How can a small helical protein satisfy a surface where oily side chains, charged groups and exposed backbone lie side by side? That is the problem posed by this site on a putative thioredoxin, where any polar group that a binder covers must give up some of its contact with water. The structures and binding outcomes described here all come from computation, not from experiment.

Target sequence: MKIIKFEQPSCAPCKMVDAFLQHINQQVDEKIDIVTDEKGMDKAHLVGVRSTPTLILIDDSGNEIDRAVGMQHEKIKELFAKRG

Starting binder, 65 residues: NPLSEKEKKERSLIYFQIFNAIANILMGRVVKAAGGSEEKAFELGEKVMTALHKYWDKLIDKLDN

Predicted starting complex, target first:
Amino acid sequence: MKIIKFEQPSCAPCKMVDAFLQHINQQVDEKIDIVTDEKGMDKAHLVGVRSTPTLILIDDSGNEIDRAVGMQHEKIKELFAKRG
Amino acid sequence: NPLSEKEKKERSLIYFQIFNAIANILMGRVVKAAGGSEEKAFELGEKVMTALHKYWDKLIDKLDN
Repeated sequence: MKIIKFEQPSCAPCKMVDAFLQHINQQVDEKIDIVTDEKGMDKAHLVGVRSTPTLILIDDSGNEIDRAVGMQHEKIKELFAKRG
Repeated sequence: NPLSEKEKKERSLIYFQIFNAIANILMGRVVKAAGGSEEKAFELGEKVMTALHKYWDKLIDKLDN
């Protein structure tokens, strides 16, 4: 399973989530910048991401299991607990 | 005329950028209010962003419908 973070440039809440992840000793598996990555907006559209940051837990087949929108700290911890 | 797929993506980018601007202003105030406390910044930031996301989702639904 993998956790993907959708972010954008100069995004203060994205940086706050990074600080929170560091605080709990966790790291996402992939970061997608919706502005600077070649297909970043397309990927965000495909999975229905409407704001940043958004963390999505996917299984090994690429199916979404769950997501955390914004700075929902307990939900973020749940994603990492499920990833293992 | 309904929006093309290109126009829908351009609108989405604008919405992301507007959200980012609002969120950055709010986070600046959160950090200031936290007074250097990381724990307070996490707690207040979570409350403020949760409220913003709820409002934002409702706004986007109205604008798209």

The binder meets the target with two helices. Each step makes one substitution in the reference, meaning the best design so far, and is judged against it.

Step 1. Position 19 lies in the binder's first helix. What does F19→S do?

Result: The ranking is about the same, and the start remains the reference. Phenylalanine rests against target S51, whereas the small serine hardly reaches it. The ring's contact appears to contribute little.

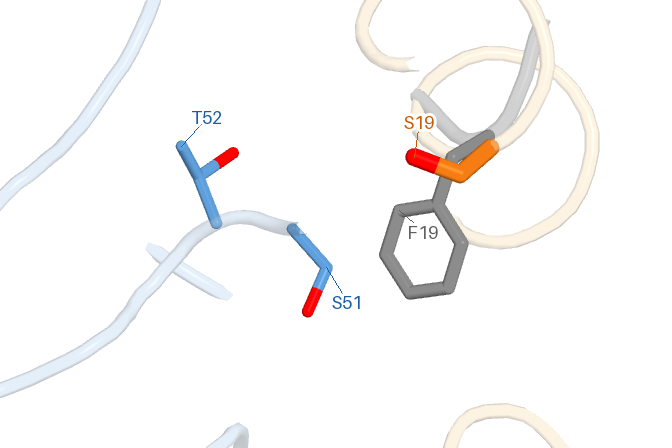
F19→S beside target S51 and T52, with the old side chain gray, the new one orange and target residues blue. Throughout, dashed lines are the polar contacts of just the one model drawn; the discussion ignores those that don't recur across predictions.

Step 2. How does H53→N, in the second helix, affect the design?

Result: Predicted binding is stronger, and N53 is carried forward. Histidine hydrogen-bonds to target S51 and lies against V69 and G70; asparagine keeps only the V69 contact. Meanwhile, target M16 changes partners from binder F42 to M27. A smaller polar side chain may fit more comfortably here, but the contacts alone do not explain the gain.

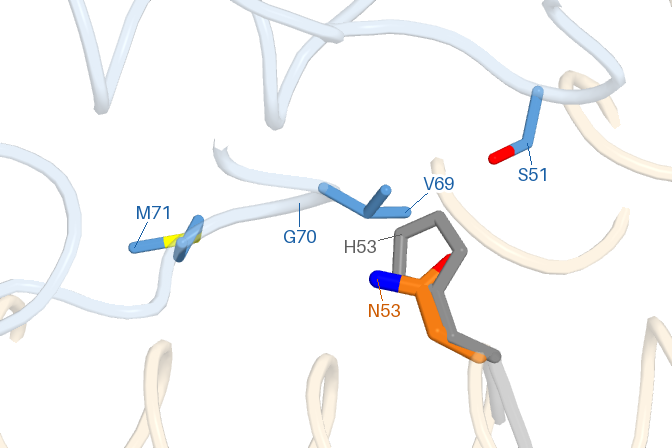
H53→N with target S51, V69, G70 and M71.

Step 3. What follows from lengthening a second-helix side chain with A41→M?

Result: Little changes in the ranking, so alanine stays. Methionine settles against target M16, which alanine only grazes, and binder N53 gains a hydrogen bond to target S51. These additions bring no evident advantage.

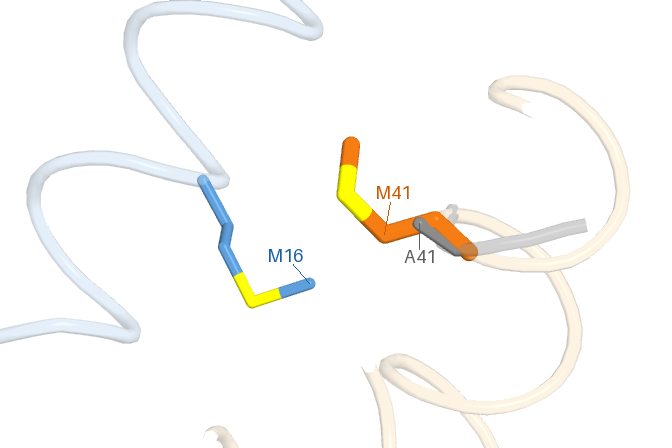
A41→M next to target M16.

Step 4. How does the first helix respond to the larger ring of F16→W?

Result: The variant ranks about level and is not kept. Both residues hydrogen-bond through their backbone to target Q8 and touch I34, M41 and R50. Tryptophan trades packing against target V49, S51 and T52 for A44, H45 and a hydrogen bond to the V49 backbone. Binder E5, K9 and S12 also pick up contacts with target H45. The pocket seems to accept extra bulk without rewarding it.

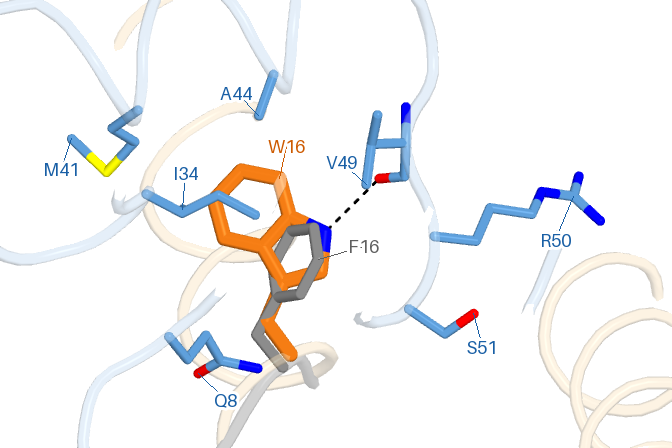
F16→W among target Q8, I34, M41, A44, V49, R50 and S51.

Step 5. E46→N shortens a second-helix side chain and removes its charge. What happens?

Result: Predicted binding is essentially unchanged, and E46 remains. Glutamate lies along target M71, Q72 and H73, hydrogen-bonding to both the backbone and side chain of H73. Asparagine touches only M71, while binder N53 gains a hydrogen bond to target S51. Glutamate's bonds may do little more than replace bonds to water.

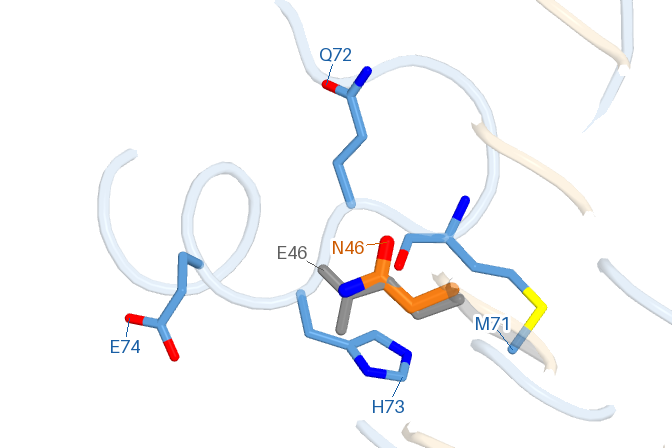
E46→N with target M71, Q72, H73 and E74.

Step 6. What is the effect of adding a hydroxyl through F19→Y?

Result: The design holds about the same rank, leaving the reference as it is. Tyrosine keeps the contact with target S51, reaches T52 and hydrogen-bonds to its backbone. Elsewhere, binder N53 loses target V69, and target M16 passes from binder M27 to F42. Gains and losses may cancel.

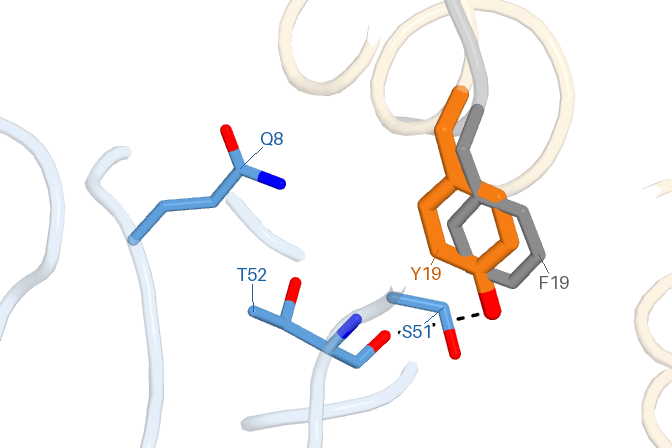
F19→Y near target Q8, S51 and T52.

Step 7. How does the same chemical change fare in the second helix, as F42→Y?

Result: It roughly ties with the reference and is set aside. Phenylalanine covers target A19, F20, H23 and H73, while tyrosine contacts M16 and H73. The hydrogen bond from binder N53 to target S51 also appears. The ring's exact partners do not seem critical.

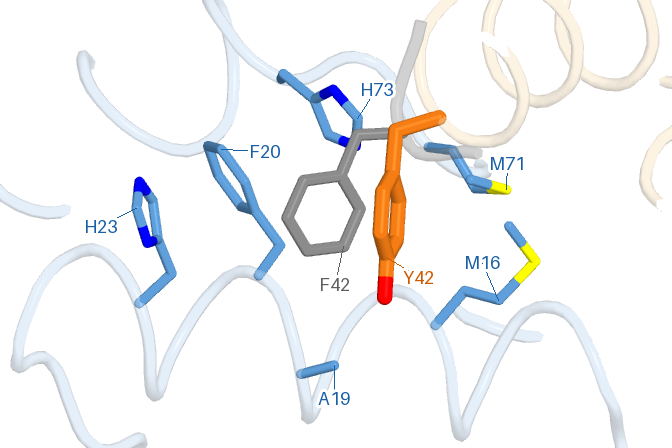
F42→Y with target M16, A19, F20, H23, M71 and H73.

Step 8. What happens when E46→Y replaces an acid with an aromatic ring?

Result: The ranking scarcely moves, and glutamate is retained. Tyrosine touches target Q72 but gives up M71 and the hydrogen bonds to H73, and target M16 shifts from binder M27 to F42. Together with step 5, this suggests that those hydrogen bonds are dispensable.

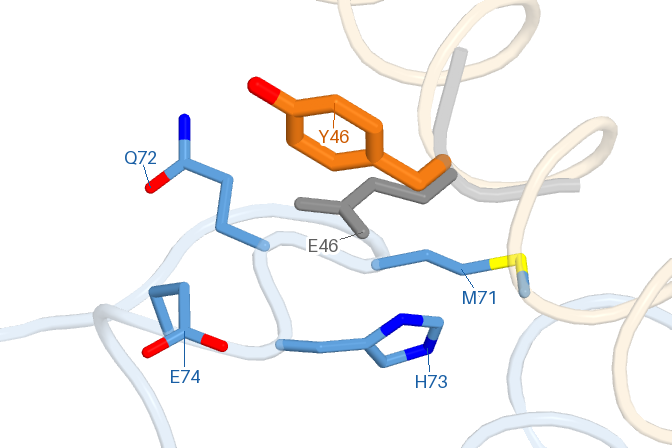
E46→Y beside target M71, Q72, H73 and E74.

Step 9. What about exchanging a ring for an acid, with F16→D?

Result: Predicted binding is far weaker, and the substitution is dropped. Aspartate hydrogen-bonds to target Q8 but loses all of the ring's packing against I34, M41 and V49 through T52. Binder N20 also loses its hold on target P9 and C11, and binder W56 its hydrogen bond to the target R50 backbone. The likely cause is that a short, charged group leaves a largely nonpolar pocket unfilled and is costly to take out of water.

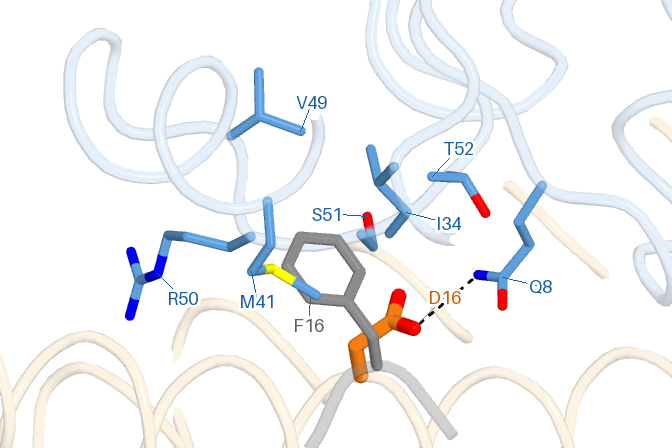
F16→D among target Q8, I34, M41, V49, R50, S51 and T52.

Step 10. How does a smaller, polar ring perform in F19→H?

Result: This design ranks better and becomes the reference, carrying H19 along with N53. Histidine rests on target S51 just as phenylalanine does, so the contacts offer no explanation. Since serine and tyrosine bring no gain, polarity alone is unlikely to be the reason; histidine's particular combination of size and polarity may suit this loop.

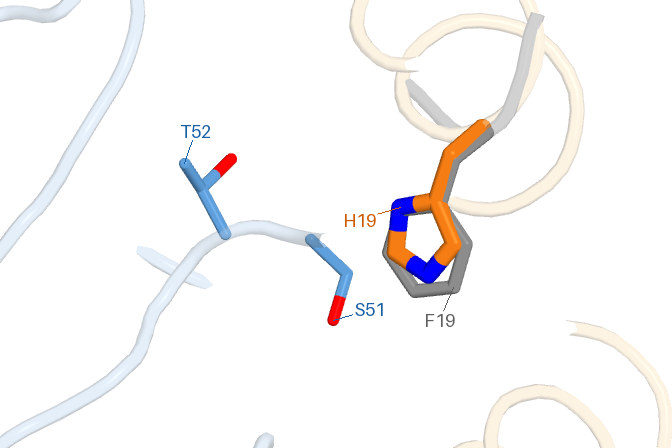
F19→H beside target S51 and T52.

Step 11. What does a positive charge do in the second helix, with F42→K?

Result: Predicted binding stays much the same, and F42 is kept. Lysine retains target F20 and H73 while losing A19 and H23. Its hydrocarbon stem may stand in for part of the ring, with the charged tip left in water.

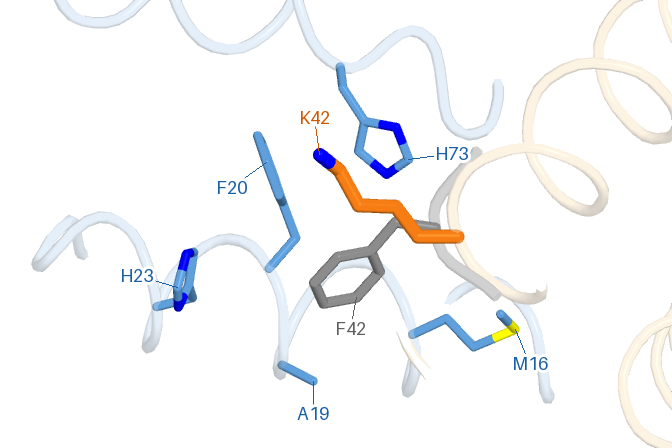
F42→K with target M16, A19, F20, H23 and H73.

Step 12. Where does F42→W place the design?

Result: It lands about even with the reference, which stands. Tryptophan meets the same target residues as phenylalanine: A19, F20, H23 and H73. The larger ring finds no new partner, consistent with the flat outcome.

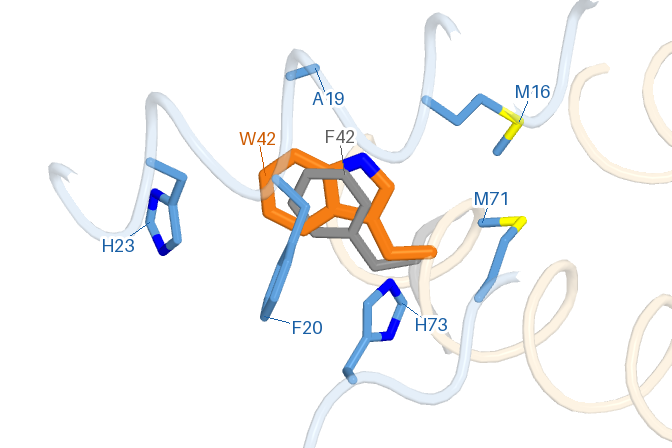
F42→W with target M16, A19, F20, H23, M71 and H73.

Step 13. Q17→L turns a polar first-helix residue nonpolar. What follows?

Result: No appreciable change in rank follows, and glutamine stays. Either side chain only brushes target Q8, so the added hydrophobic surface probably has little to bury itself against.

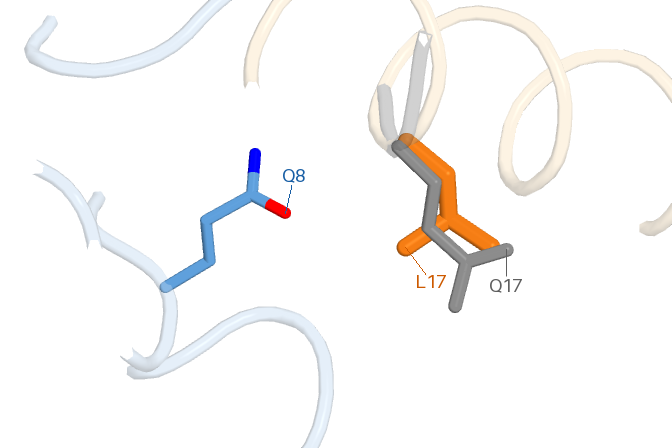
Q17→L near target Q8.

Step 14. What comes of swapping a ring for a branched side chain in F16→L?

Result: The substitution gives stronger predicted binding, and L16 joins the reference. Leucine keeps the backbone hydrogen bond to target Q8 and the packing against I34, M41, V49, R50 and S51, losing T52. Binder K9 now touches target M41 and binder D57 forms a salt bridge with target R50, although binder N20 loses its bond to the target S10 backbone. Leucine may preserve the nonpolar filling while letting the helices settle more favorably.

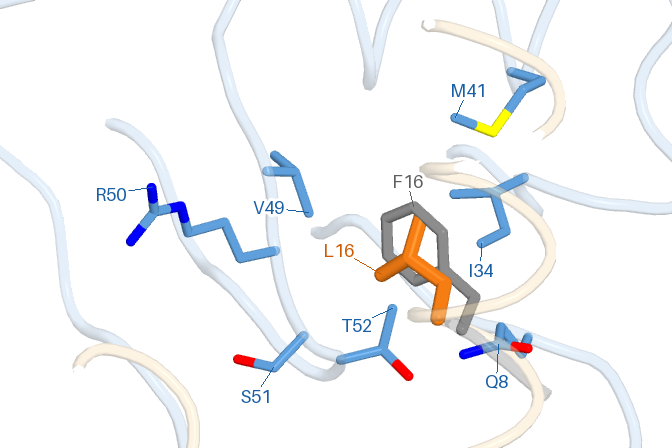
F16→L among target Q8, I34, M41, V49, R50, S51 and T52.

Step 15. How does M27→I, in the first helix, compare?

Result: The two designs rank alike, so methionine remains. Both side chains lie against target A12, P13 and M16. This nonpolar patch appears to accept either a flexible or a branched hydrophobic partner.

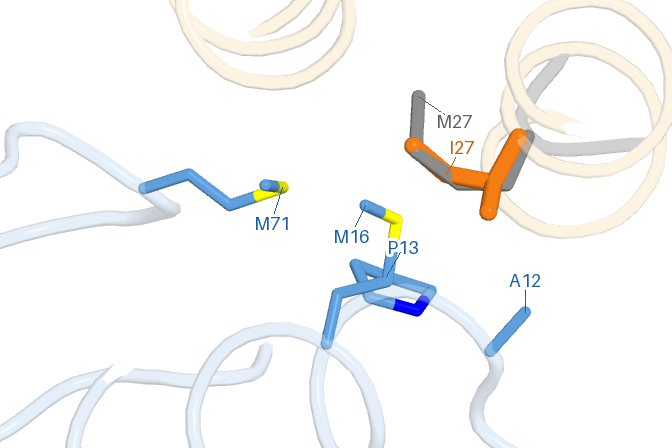
M27→I with target A12, P13, M16 and M71.

Step 16. What does leucine do in the second helix, as F42→L?

Result: Predicted binding is comparable, and the reference is unchanged. Leucine keeps target F20 and adds M16, giving up A19, H23 and H73. The exchange that helps at binder position 16 is neutral here, so its value appears to depend on the surroundings.

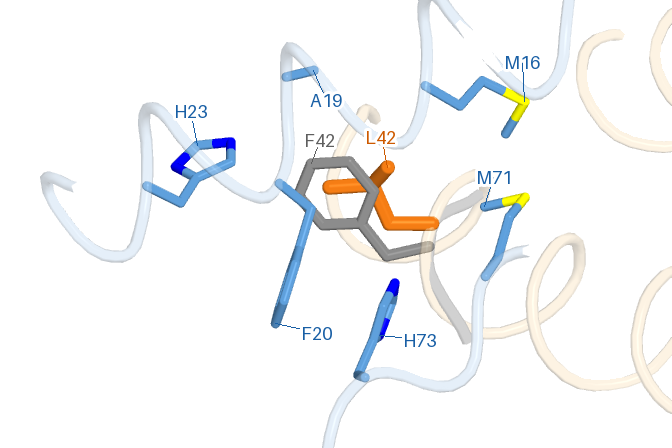
F42→L beside target M16, A19, F20, H23, M71 and H73.

Step 17. D57→N neutralizes a second-helix acid while keeping its shape. What is the effect?

Result: The rank is nearly unaffected, and D57 stays. Asparagine loses the salt bridge to target R50 and scarcely meets that residue. Binder D61 also pairs with this arginine, which may make the second acid redundant. The D57 bridge is therefore unlikely to explain step 14 by itself.

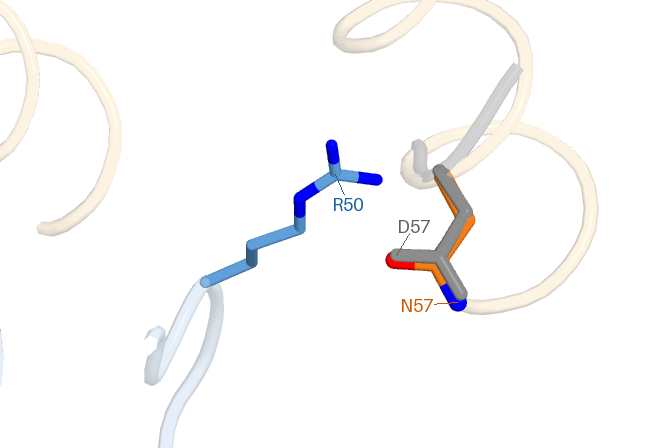
D57→N next to target R50.

Step 18. What happens when G45→V adds a side chain to the second helix?

Result: The variant ranks much like the reference and is not adopted. Glycine hardly reaches target M71, whereas valine presses against both M16 and M71. Binder F42 shifts toward these methionines and trades its packing against target H73 for a backbone hydrogen bond. Binder M27 and M49 lose target M16 and M71, respectively, so contact seems mostly to be redistributed.

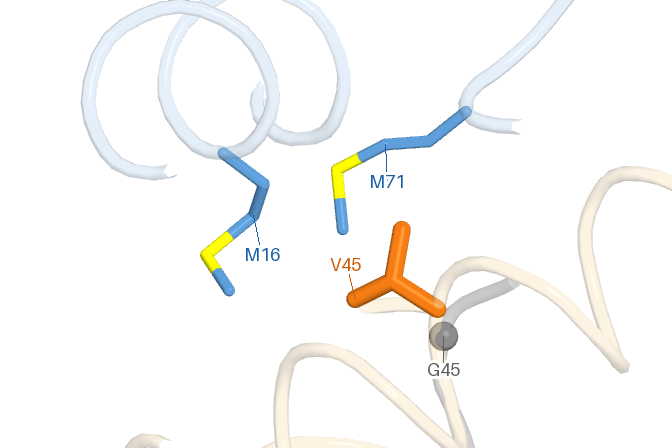
G45→V with target M16 and M71.

Step 19. With L16 now in the binder, how does F42→W fare?

Result: Once again predicted binding is about equal, and phenylalanine stays. Both rings cover target A19, F20, H23 and H73, as in step 12. The change in the first helix does not appear to alter what this position tolerates.

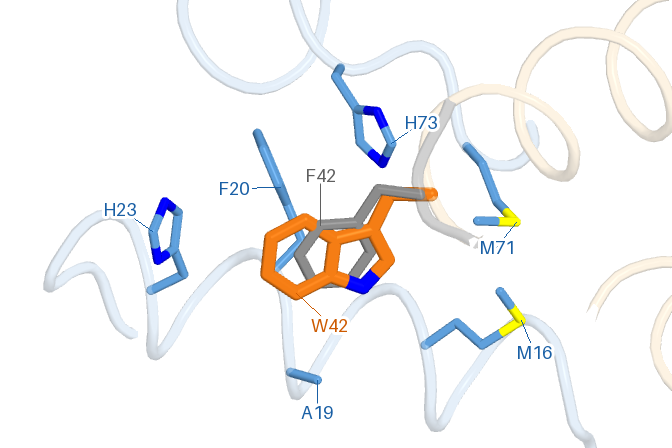
F42→W among target M16, A19, F20, H23, M71 and H73.

The best design overall comes from step 14 and carries F16→L/F19→H/H53→N. It ranks far better than the start, and its interface is predicted with confidence.

Final sequence: NPLSEKEKKERSLIYLQIHNAIANILMGRVVKAAGGSEEKAFELGEKVMTALNKYWDKLIDKLDN

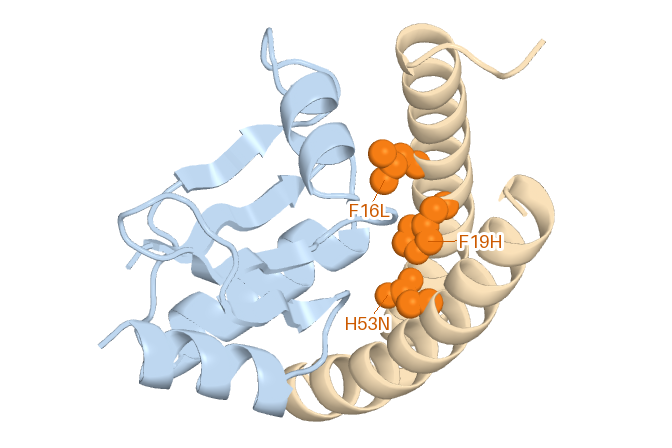
The whole final complex, with the target pale blue, the binder pale orange and the side chains that differ from the start as orange spheres.

What, then, does this target want from a binder? The predictions most clearly favor a hydrophobic residue at binder position 16, filling the pocket around target I34, M41 and V49. Leucine ranks best, and phenylalanine and tryptophan are accepted. They also favor histidine at binder position 19, against target S51, and asparagine at binder position 53, against target V69, although contacts do not account for either preference.

In the rest of the modelled interface, the amides of binder N20 and N24 hydrogen-bond to the target backbone at P9, S10 and A12, and nonpolar binder A23, M27 and M49 surround target P13. Binder K9 pairs with target D42, binder L13 touches target M41, and binder W56, D57, I60 and D61 gather around target R50. Of these positions only 27 and 57 are varied, so the importance of the others is inferred from structure alone.

Binder positions 42 and 46 tolerate every replacement tried, and added nonpolar surface at 17, 41 or 45 brings no predicted gain. The predictions argue against a short, charged side chain at binder position 16, and against assuming that an extra contact or hydrogen bond makes a better design.